# Designing a minibinder against a halobacterial deaminase domain

A binder for this site has to cover greasy side chains and satisfy an exposed strand edge, all on a surface studded with charges. Any polar group it buries gives up water and needs a partner in return. The site belongs to a CMP/dCMP-type deaminase domain-containing protein from Halobacteria, and the sequence here may be just one domain of it.

Target: MELSATEREFVDEARGRIRDHARKRRAAGHVDKLYAFVRSETGTVYEGTPLETSMTQADCCAERHAIANMQHAETESTSLDTVLVAGPVPDADDRVTTPCGACRHAISQFSDDATVLCSNFVRRNDG

Starting binder, 76 residues: DPFDDGQFFVEVEGFDPVMVDTWVIDEDPDSYEFMIMVYEKVEGLYYAKFLGSVSAKTEAELRAATRKAVKRYLAQ

A model of the two together, with the target as the first chain:
Amino acid sequence: MELSATEREFVDEARGRIRDHARKRRAAGHVDKLYAFVRSETGTVYEGTPLETSMTQADCCAERHAIANMQHAETESTSLDTVLVAGPVPDADDRVTTPCGACRHAISQFSDDATVLCSNFVRRNDG
Amino acid sequence: DPFDDGQFFVEVEGFDPVMVDTWVIDEDPDSYEFMIMVYEKVEGLYYAKFLGSVSAKTEAELRAATRKAVKRYLAQ
Repeated sequence: MELSATEREFVDEARGRIRDHARKRRAAGHVDKLYAFVRSETGTVYEGTPLETSMTQADCCAERHAIANMQHAETESTSLDTVLVAGPVPDADDRVTTPCGACRHAISQFSDDATVLCSNFVRRNDG
Repeated sequence: DPFDDGQFFVEVEGFDPVMVDTWVIDEDPDSYEFMIMVYEKVEGLYYAKFLGSVSAKTEAELRAATRKAVKRYLAQ
């Protein structure tokens, strides 16, 4: 199985934006975070960032934030086409970040057949 | 609990083990409805698709229904 040309373009764009932003965060002394991107059925890409608080119930995952951005920008009129997630994974590990249960549910609410791409683009310690 | 939101591997004869996630999306008095997401490794990523939902009363029923759905997915 291979990624489509559209999927590959989306992955390449997300990878580059993650790399650039993670570099800035590290230079500013921040720990690595989760990144998420969604592509709507119209082809537009939206980025999300996690909201992390002292109370887990008030948190928002990057995926849900990206979905909210899409929903707002497209007037709640389109479905998800593709989602990419990238959270910190250990340097010596080829595992990927997968969406949590809440995010899996949210994705399923906004598409019957979205493609979810799980990556290791955010490496802890850059090692 | 219902059967722990869990990631597990499904074995289908003739294929490598397939990683899946299942989670509860609805519950009735006698059973739970689970969504199934399947993962495949593609070009250094995991490519994941929703396979739809199944009803199950027990973990054994969930595992059997999930295996059937994965087998159907792999057969195409």

All the structures and binding changes below were predicted by computation, and none was observed experimentally.

At the start, the binder's fourth strand paired with the target's strand at Val116 and Cys118, while its second strand faced target Arg104. A script chose substitutions in the binder, and each candidate was built on and compared with the working design, meaning the best one so far.

## Glu43Ser + Lys49Asn

Binder Glu43, in a loop, made a salt bridge with target Arg8 and lay against Leu3, hydrogen-bonding to its backbone. Binder Lys49, on the fourth strand, hydrogen-bonded to target Thr115 and the Asp113 backbone.

I'd call this pair a predicted loser. The complex could not be modelled reliably, so the new contacts were unknown, though shorter, uncharged side chains may have struggled to reach the old partners.

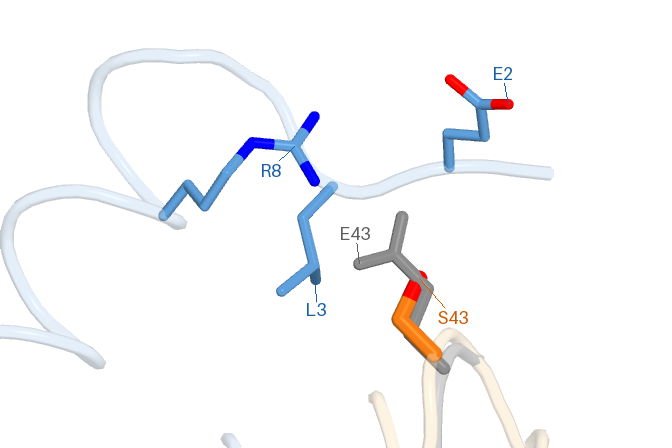
Glu43Ser near target Glu2, Leu3 and Arg8, with the old side chain gray, the new one orange and target residues blue. Here and below, any dashes link polar atoms that lie close in one sampled model; the discussion ignores those that don't recur across predictions.

## Asp5Glu + Glu43Leu

Binder Asp5, in a loop, only grazed target Arg104, while Glu43 held target Leu3 and Arg8.

The result was a far looser predicted binder, again with no trustworthy placement. Leucine cannot form a salt bridge, which made position 43 the likelier culprit.

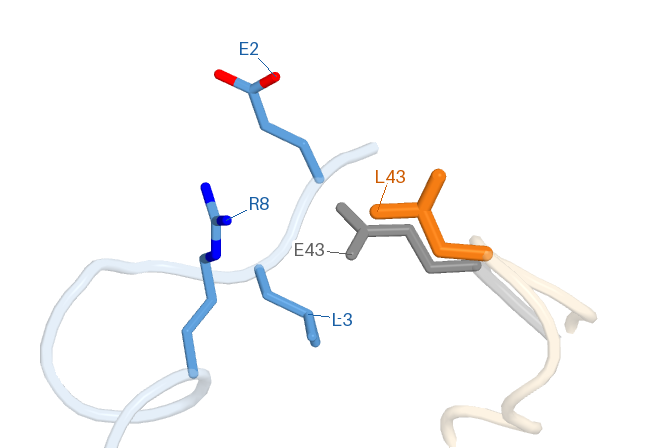
Glu43Leu near target Glu2, Leu3 and Arg8.

## Gln7Arg

Binder Gln7, on the first strand, just brushed target Thr98.

This variant was predicted to bind more avidly and became the working design. Arg7 hydrogen-bonded to Thr98, probably helped by its longer reach. The improvement came even though binder Tyr47 lost contact with target Glu7.

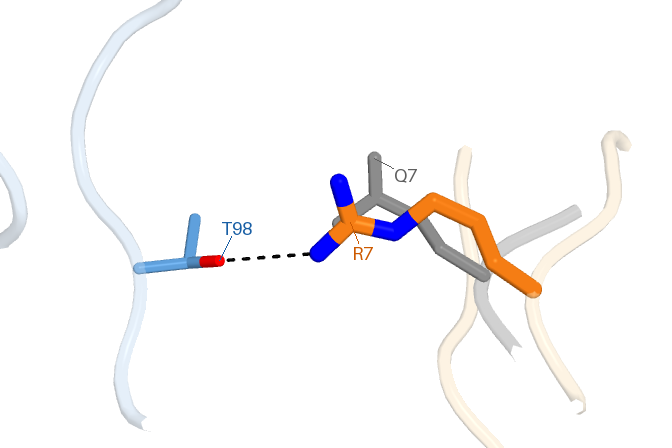
Gln7Arg beside target Thr98.

## Asp21Asn + Glu43Phe

Binder Asp21, on the second strand, formed a salt bridge with target Arg104, as Glu43 did with target Arg8.

Predicted recognition was much poorer. Asn21 still hydrogen-bonded to Arg104, and Phe43 rested against target Glu2, but both original salt bridges were gone. A new one between binder Asp5 and Arg104 apparently could not compensate.

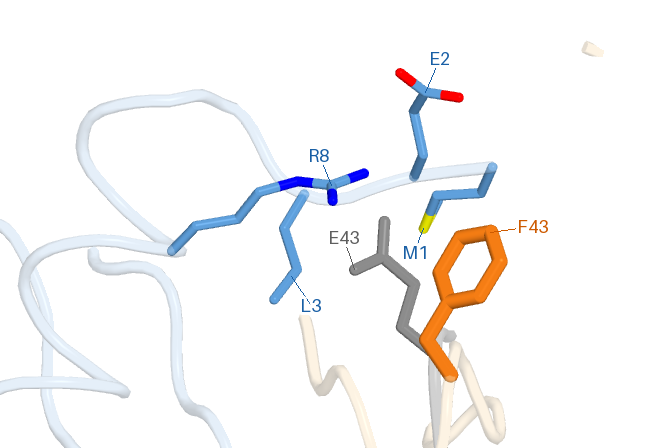
Glu43Phe near target Met1, Glu2, Leu3 and Arg8.

## Asp21Glu + Tyr47Arg

Binder Asp21 paired with target Arg104, and Tyr47, on the fourth strand, lay across target Met1, Leu3, Thr115 and Leu117.

I'd call this a predicted winner, and both substitutions were carried forward. The longer Glu21 kept the salt bridge and also hydrogen-bonded to target Thr98. Arg47 gave up Leu3, retained the other contacts and formed a salt bridge with target Glu7. Arginine's long stem and charged tip seemed to suit a greasy patch bordered by an acid, although the credit could not be divided.

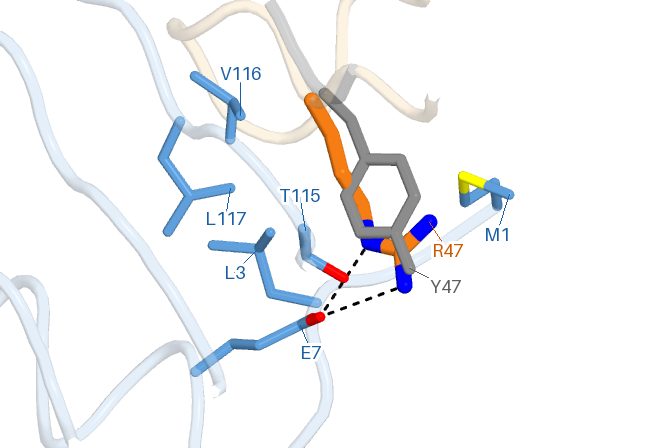
Tyr47Arg among target Met1, Leu3, Glu7, Thr115 and Leu117.

## Phe15Leu + Glu21Phe

Binder Phe15, in a loop, had no stable target contact, whereas Glu21 linked target Thr98 and Arg104.

This candidate was modelled as a far looser binder. Leu15 stayed clear of the target, and Phe21 merely leaned on Arg104. Binder Arg7 also lost its hydrogen bonds to target Thr98 and the Val96 backbone, suggesting that the ring disturbed a shared polar network.

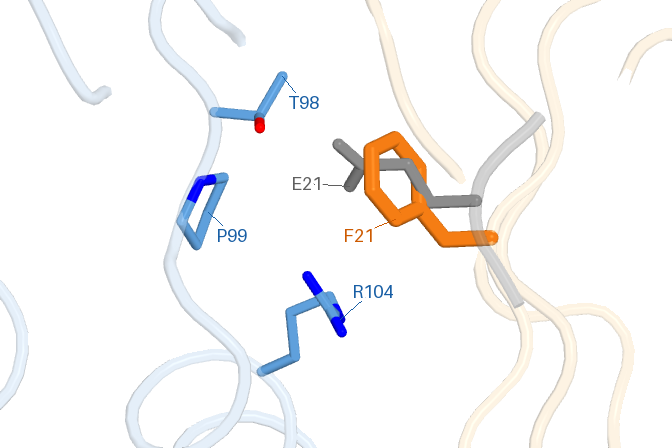
Glu21Phe near target Thr98, Pro99 and Arg104.

## Arg7Tyr + Tyr46Phe

Binder Arg7 hydrogen-bonded to target Thr98 and the Val96 backbone. Tyr46, on the fourth strand, covered Val96 and paired backbones with target Cys118.

The variant was expected to bind less avidly. Phe46 preserved its contacts and Tyr7 still bonded to Thr98, but the Val96 hydrogen bond disappeared and binder Glu21 lost Thr98. That pointed tentatively to position 7.

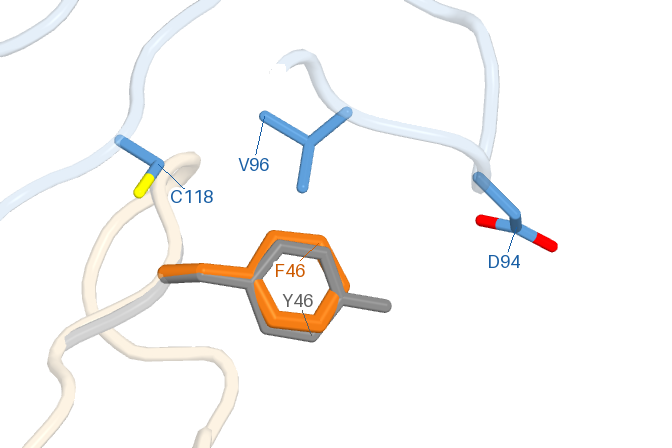
Tyr46Phe near target Asp94, Val96 and Cys118.

## Glu21Asn

Binder Glu21 offered a hydrogen bond to target Thr98 and a negative charge to Arg104.

Recognition was predicted to be poorer. Asn21 touched Arg104 but made neither polar interaction. As a lone substitution, this was good evidence for the glutamate, probably for its charge and perhaps for its reach.

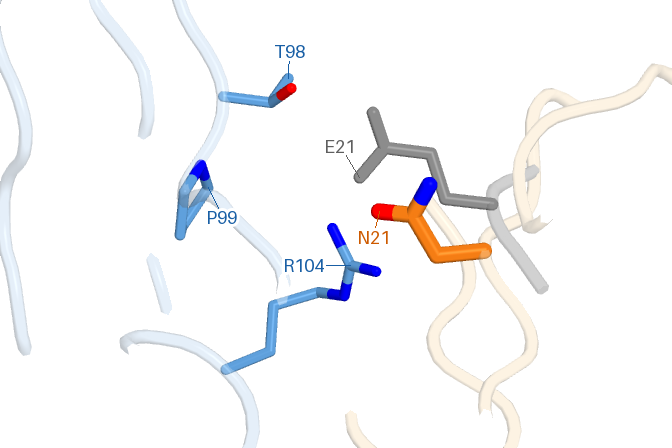
Glu21Asn near target Thr98, Pro99 and Arg104.

## Tyr39Asn + Glu43Ile

Binder Tyr39, on the third strand, sat against target Thr98 and Cys118. Glu43 engaged target Leu3 and Arg8, despite the like charge of target Glu2 nearby.

I'd call this a heavy loser in predicted binding. Asn39 made no lasting contact, Ile43 only skimmed target Met1, and binder Arg7 and Glu21 lost their hydrogen bonds. Any relief from repulsion seemed small beside those losses.

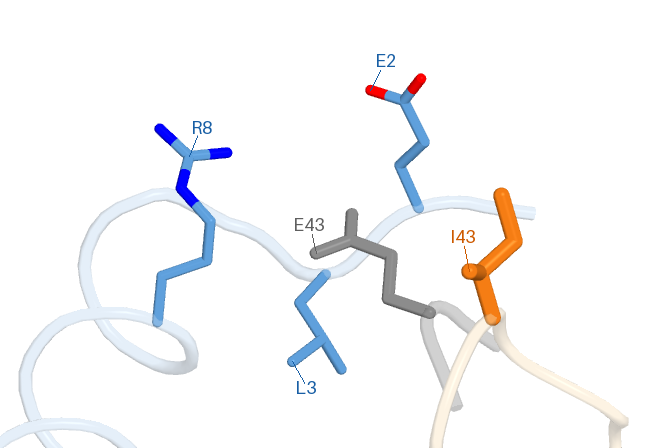
Glu43Ile near target Glu2, Leu3 and Arg8.

## Tyr46Lys + Tyr73Phe

Binder Tyr46 contacted target Val96 and Cys118, while Tyr73, in the helix, was at the fringe of target Met1.

The outcome was a looser predicted binder. Lys46 kept the Val96 contact and backbone pairing, and Phe73 had no persistent contact. Binder Arg7 lost Val96 and Glu21 lost target Thr98, so the ring at 46 may have helped organize its neighbours.

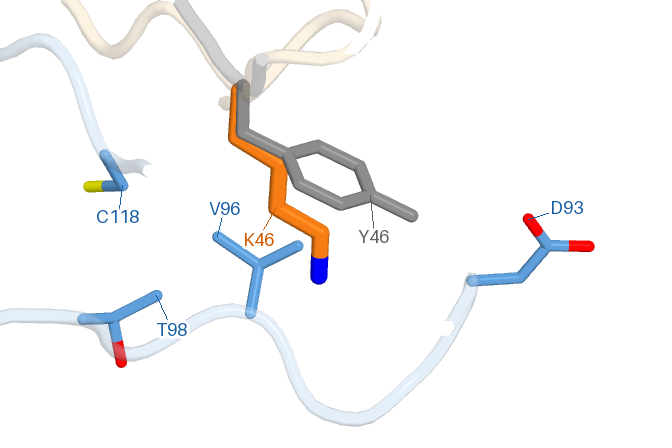
Tyr46Lys near target Asp93, Val96, Thr98 and Cys118.

## Glu21Asp + Ala48Gly

Binder Glu21 bridged target Thr98 and Arg104. Ala48, on the fourth strand, touched target Val116 and paired with its backbone.

This variant was predicted to bind about as well, and the working design stayed unchanged. Asp21 kept both polar interactions, and Gly48 lost the side-chain contact but kept the pairing. Unless opposing effects cancelled, charge mattered more than length at 21.

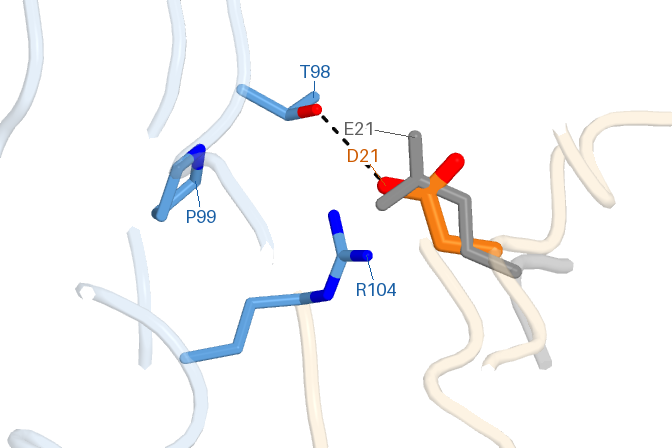
Glu21Asp near target Thr98, Pro99 and Arg104.

## Glu40Met + Leu45Ala

Binder Glu40, on the third strand, rested on target Met1. Leu45, on the fourth, reached target Val11 and Ser119.

Modelled recognition was much poorer. Met40 hardly met Met1, and Ala45 kept Ser119 but fell short of Val11. Lost hydrophobic burial was a plausible cause, though neither substitution was tested alone.

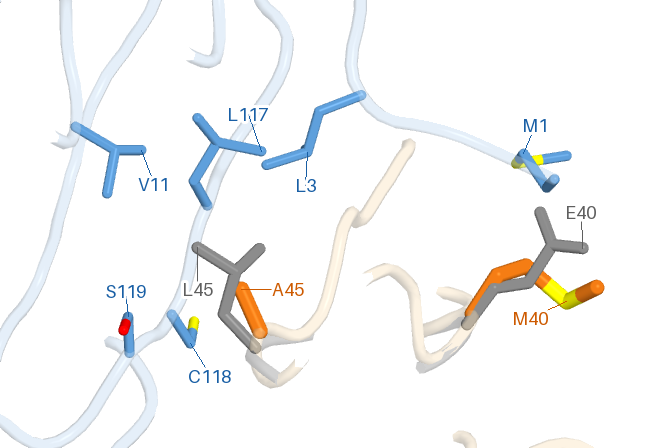
Leu45Ala and Glu40Met near target Met1, Val11 and Ser119.

## Arg7Ser + Lys49Leu

Binder Arg7 bonded to target Val96 and Thr98. Lys49 hydrogen-bonded to target Thr115 and the backbones of Asp113 and Ala114, and by now also made a salt bridge with Asp113.

I'd call this pair a predicted loser by a wide margin. Ser7 lost steady contact, and Leu49 only brushed Ala114 and Thr115. Serine probably lacked the reach, while leucine's side chain had no hydrogen bond to donate.

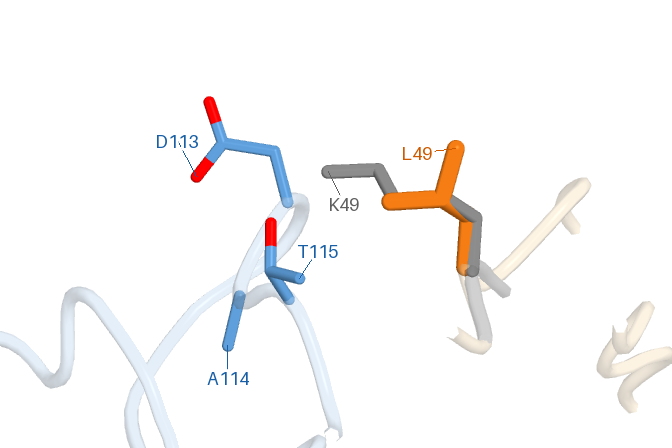
Lys49Leu near target Asp113, Ala114 and Thr115.

## Ala48Ile

Binder Ala48 placed its methyl group against target Val116, beside the backbone pairing.

The candidate came out as a looser predicted binder. Ile48 kept the pairing and additionally touched target Thr98, but binder Glu21 lost Thr98 and Tyr39 lost target Cys118. The branched side chain seemed to crowd out more useful contacts.

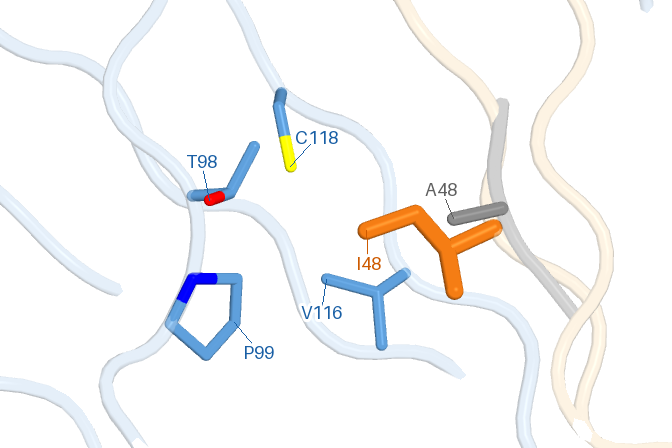
Ala48Ile among target Thr98, Pro99, Val116 and Cys118.

## Arg7Lys + Met19Phe

Binder Arg7 hydrogen-bonded to target Val96 and Thr98, both lightly touched by Met19 on the second strand.

This variant was expected to bind far less avidly. Neither new residue held a stable contact. Positive charge alone may not replace arginine's forked hydrogen-bonding tip, although Phe19 could have shared the blame.

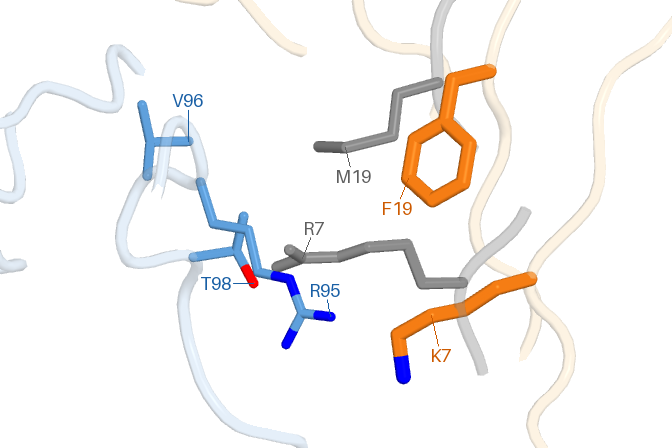
Arg7Lys and Met19Phe near target Arg95, Val96 and Thr98.

## Arg47Lys

Binder Arg47 stretched over target Met1, Thr115 and Leu117 and paired with Glu7.

Predicted recognition was poorer. Yet Lys47 kept all those interactions and added a hydrogen bond to the target's Glu2 backbone, so the contacts did not explain the preference for arginine.

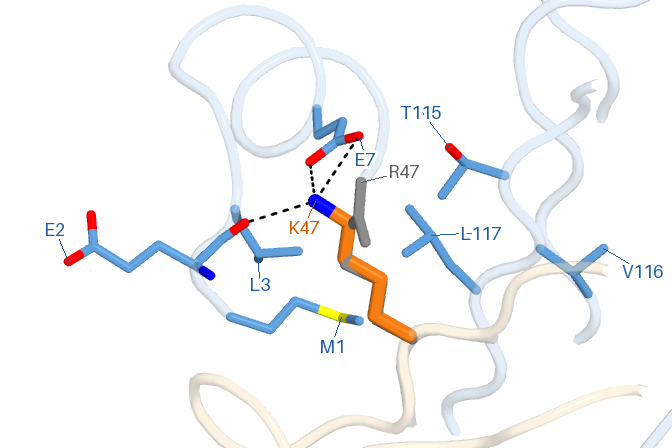
Arg47Lys among target Met1, Glu2, Glu7, Thr115 and Leu117.

## Phe50Glu

Binder Phe50, on the fourth strand, nestled against Arg104, Ile107 and Ser108 in a target helix.

I'd call this a predicted loser. Glu50 found no steady partner, even with Arg104 nearby, and the salt bridges of binder Glu21 and Lys49 vanished. This patch apparently needed nonpolar cover more than another acid.

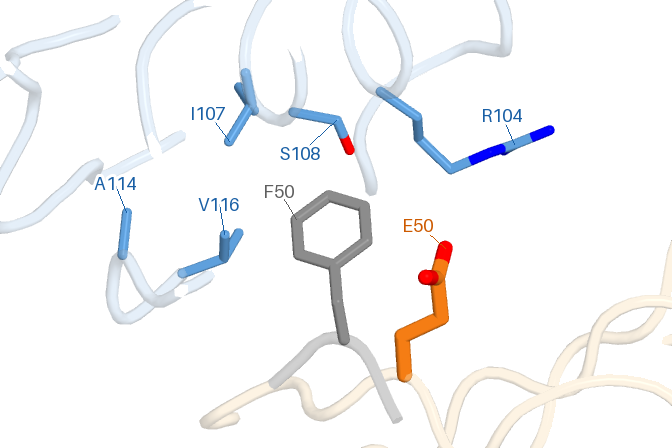
Phe50Glu near target Arg104, Ile107 and Ser108.

## Glu40Arg + Ala48Gly

Binder Glu40 touched target Met1, and Ala48 sat against target Val116.

The result was a tighter predicted binder, which became the working design. Arg40 still touched Met1, Gly48 kept only the backbone pairing, and binder Tyr46 gained a hydrogen bond to target Asp93. Glycine had earlier been part of a neutral pair, hinting that the charge reversal helped against this acidic target, but Arg40 formed no salt bridge to confirm it.

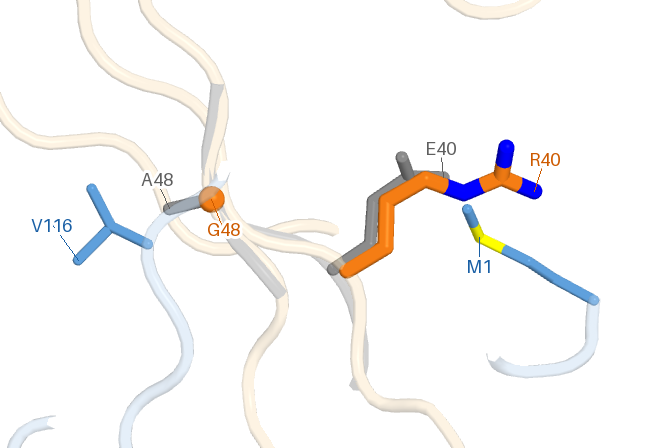
Ala48Gly and Glu40Arg with target Val116 and Met1.

## Gly6Ala + Glu59Asp

Neither binder Gly6, in a loop, nor Glu59, in the helix, had lasting contact with the target.

This variant was predicted to bind about as well and was not kept. Both new residues stayed off the interface, which probably explained the tie, although binder Asp5 gained a salt bridge with target Arg104 and Leu45 reached target Leu3.

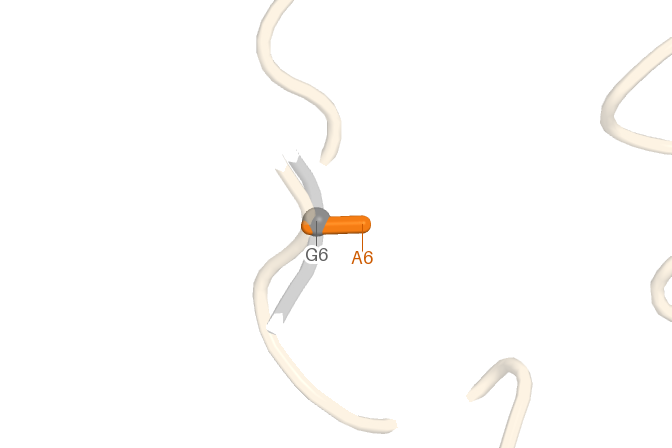
Gly6Ala, with no target residue close enough to be drawn.

## The final design

The best design overall carried Gln7Arg + Asp21Glu + Glu40Arg + Tyr47Arg + Ala48Gly. Its interface was modelled with confidence, and it was predicted to bind far better than the starting binder.

Final binder: DPFDDGRFFVEVEGFDPVMVETWVIDEDPDSYEFMIMVYRKVEGLYRGKFLGSVSAKTEAELRAATRKAVKRYLAQ

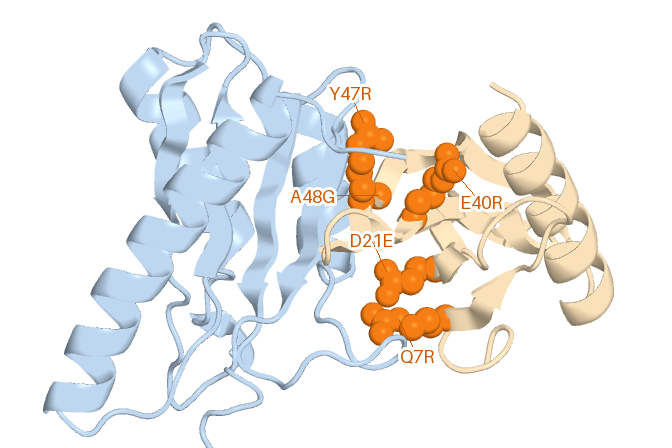
The final complex, with the target pale blue, the binder pale orange and the side chains that differ from the start shown as orange spheres.

## What this target wants

The predictions favored an interface built on backbone pairing from binder positions 46 and 48 to target Cys118 and Val116, with a small residue, glycine or alanine, at 48. Around it they favored nonpolar cover: Phe50 against target Ile107, Tyr39 against Thr98 and Cys118, Leu45 against Val11, and Tyr46 over Val96. Of these, only Phe50 was tested alone.

The favored polar side chains each had a specific partner. They were arginine at binder position 7 for target Thr98 and the nearby backbone, an acid at 21 for target Arg104, and arginine at 47 for target Glu7. Evidence from paired substitutions also supported glutamate at 43 for target Arg8 and Leu3, lysine at 49 for target Asp113 and Thr115, and, more tentatively, arginine at 40 beside target Met1.

The predictions argued against neutralizing the acids at 21 and 43, adding bulk at 48, putting an acid at 50, or assuming that lysine could stand in for arginine at 7 or 47.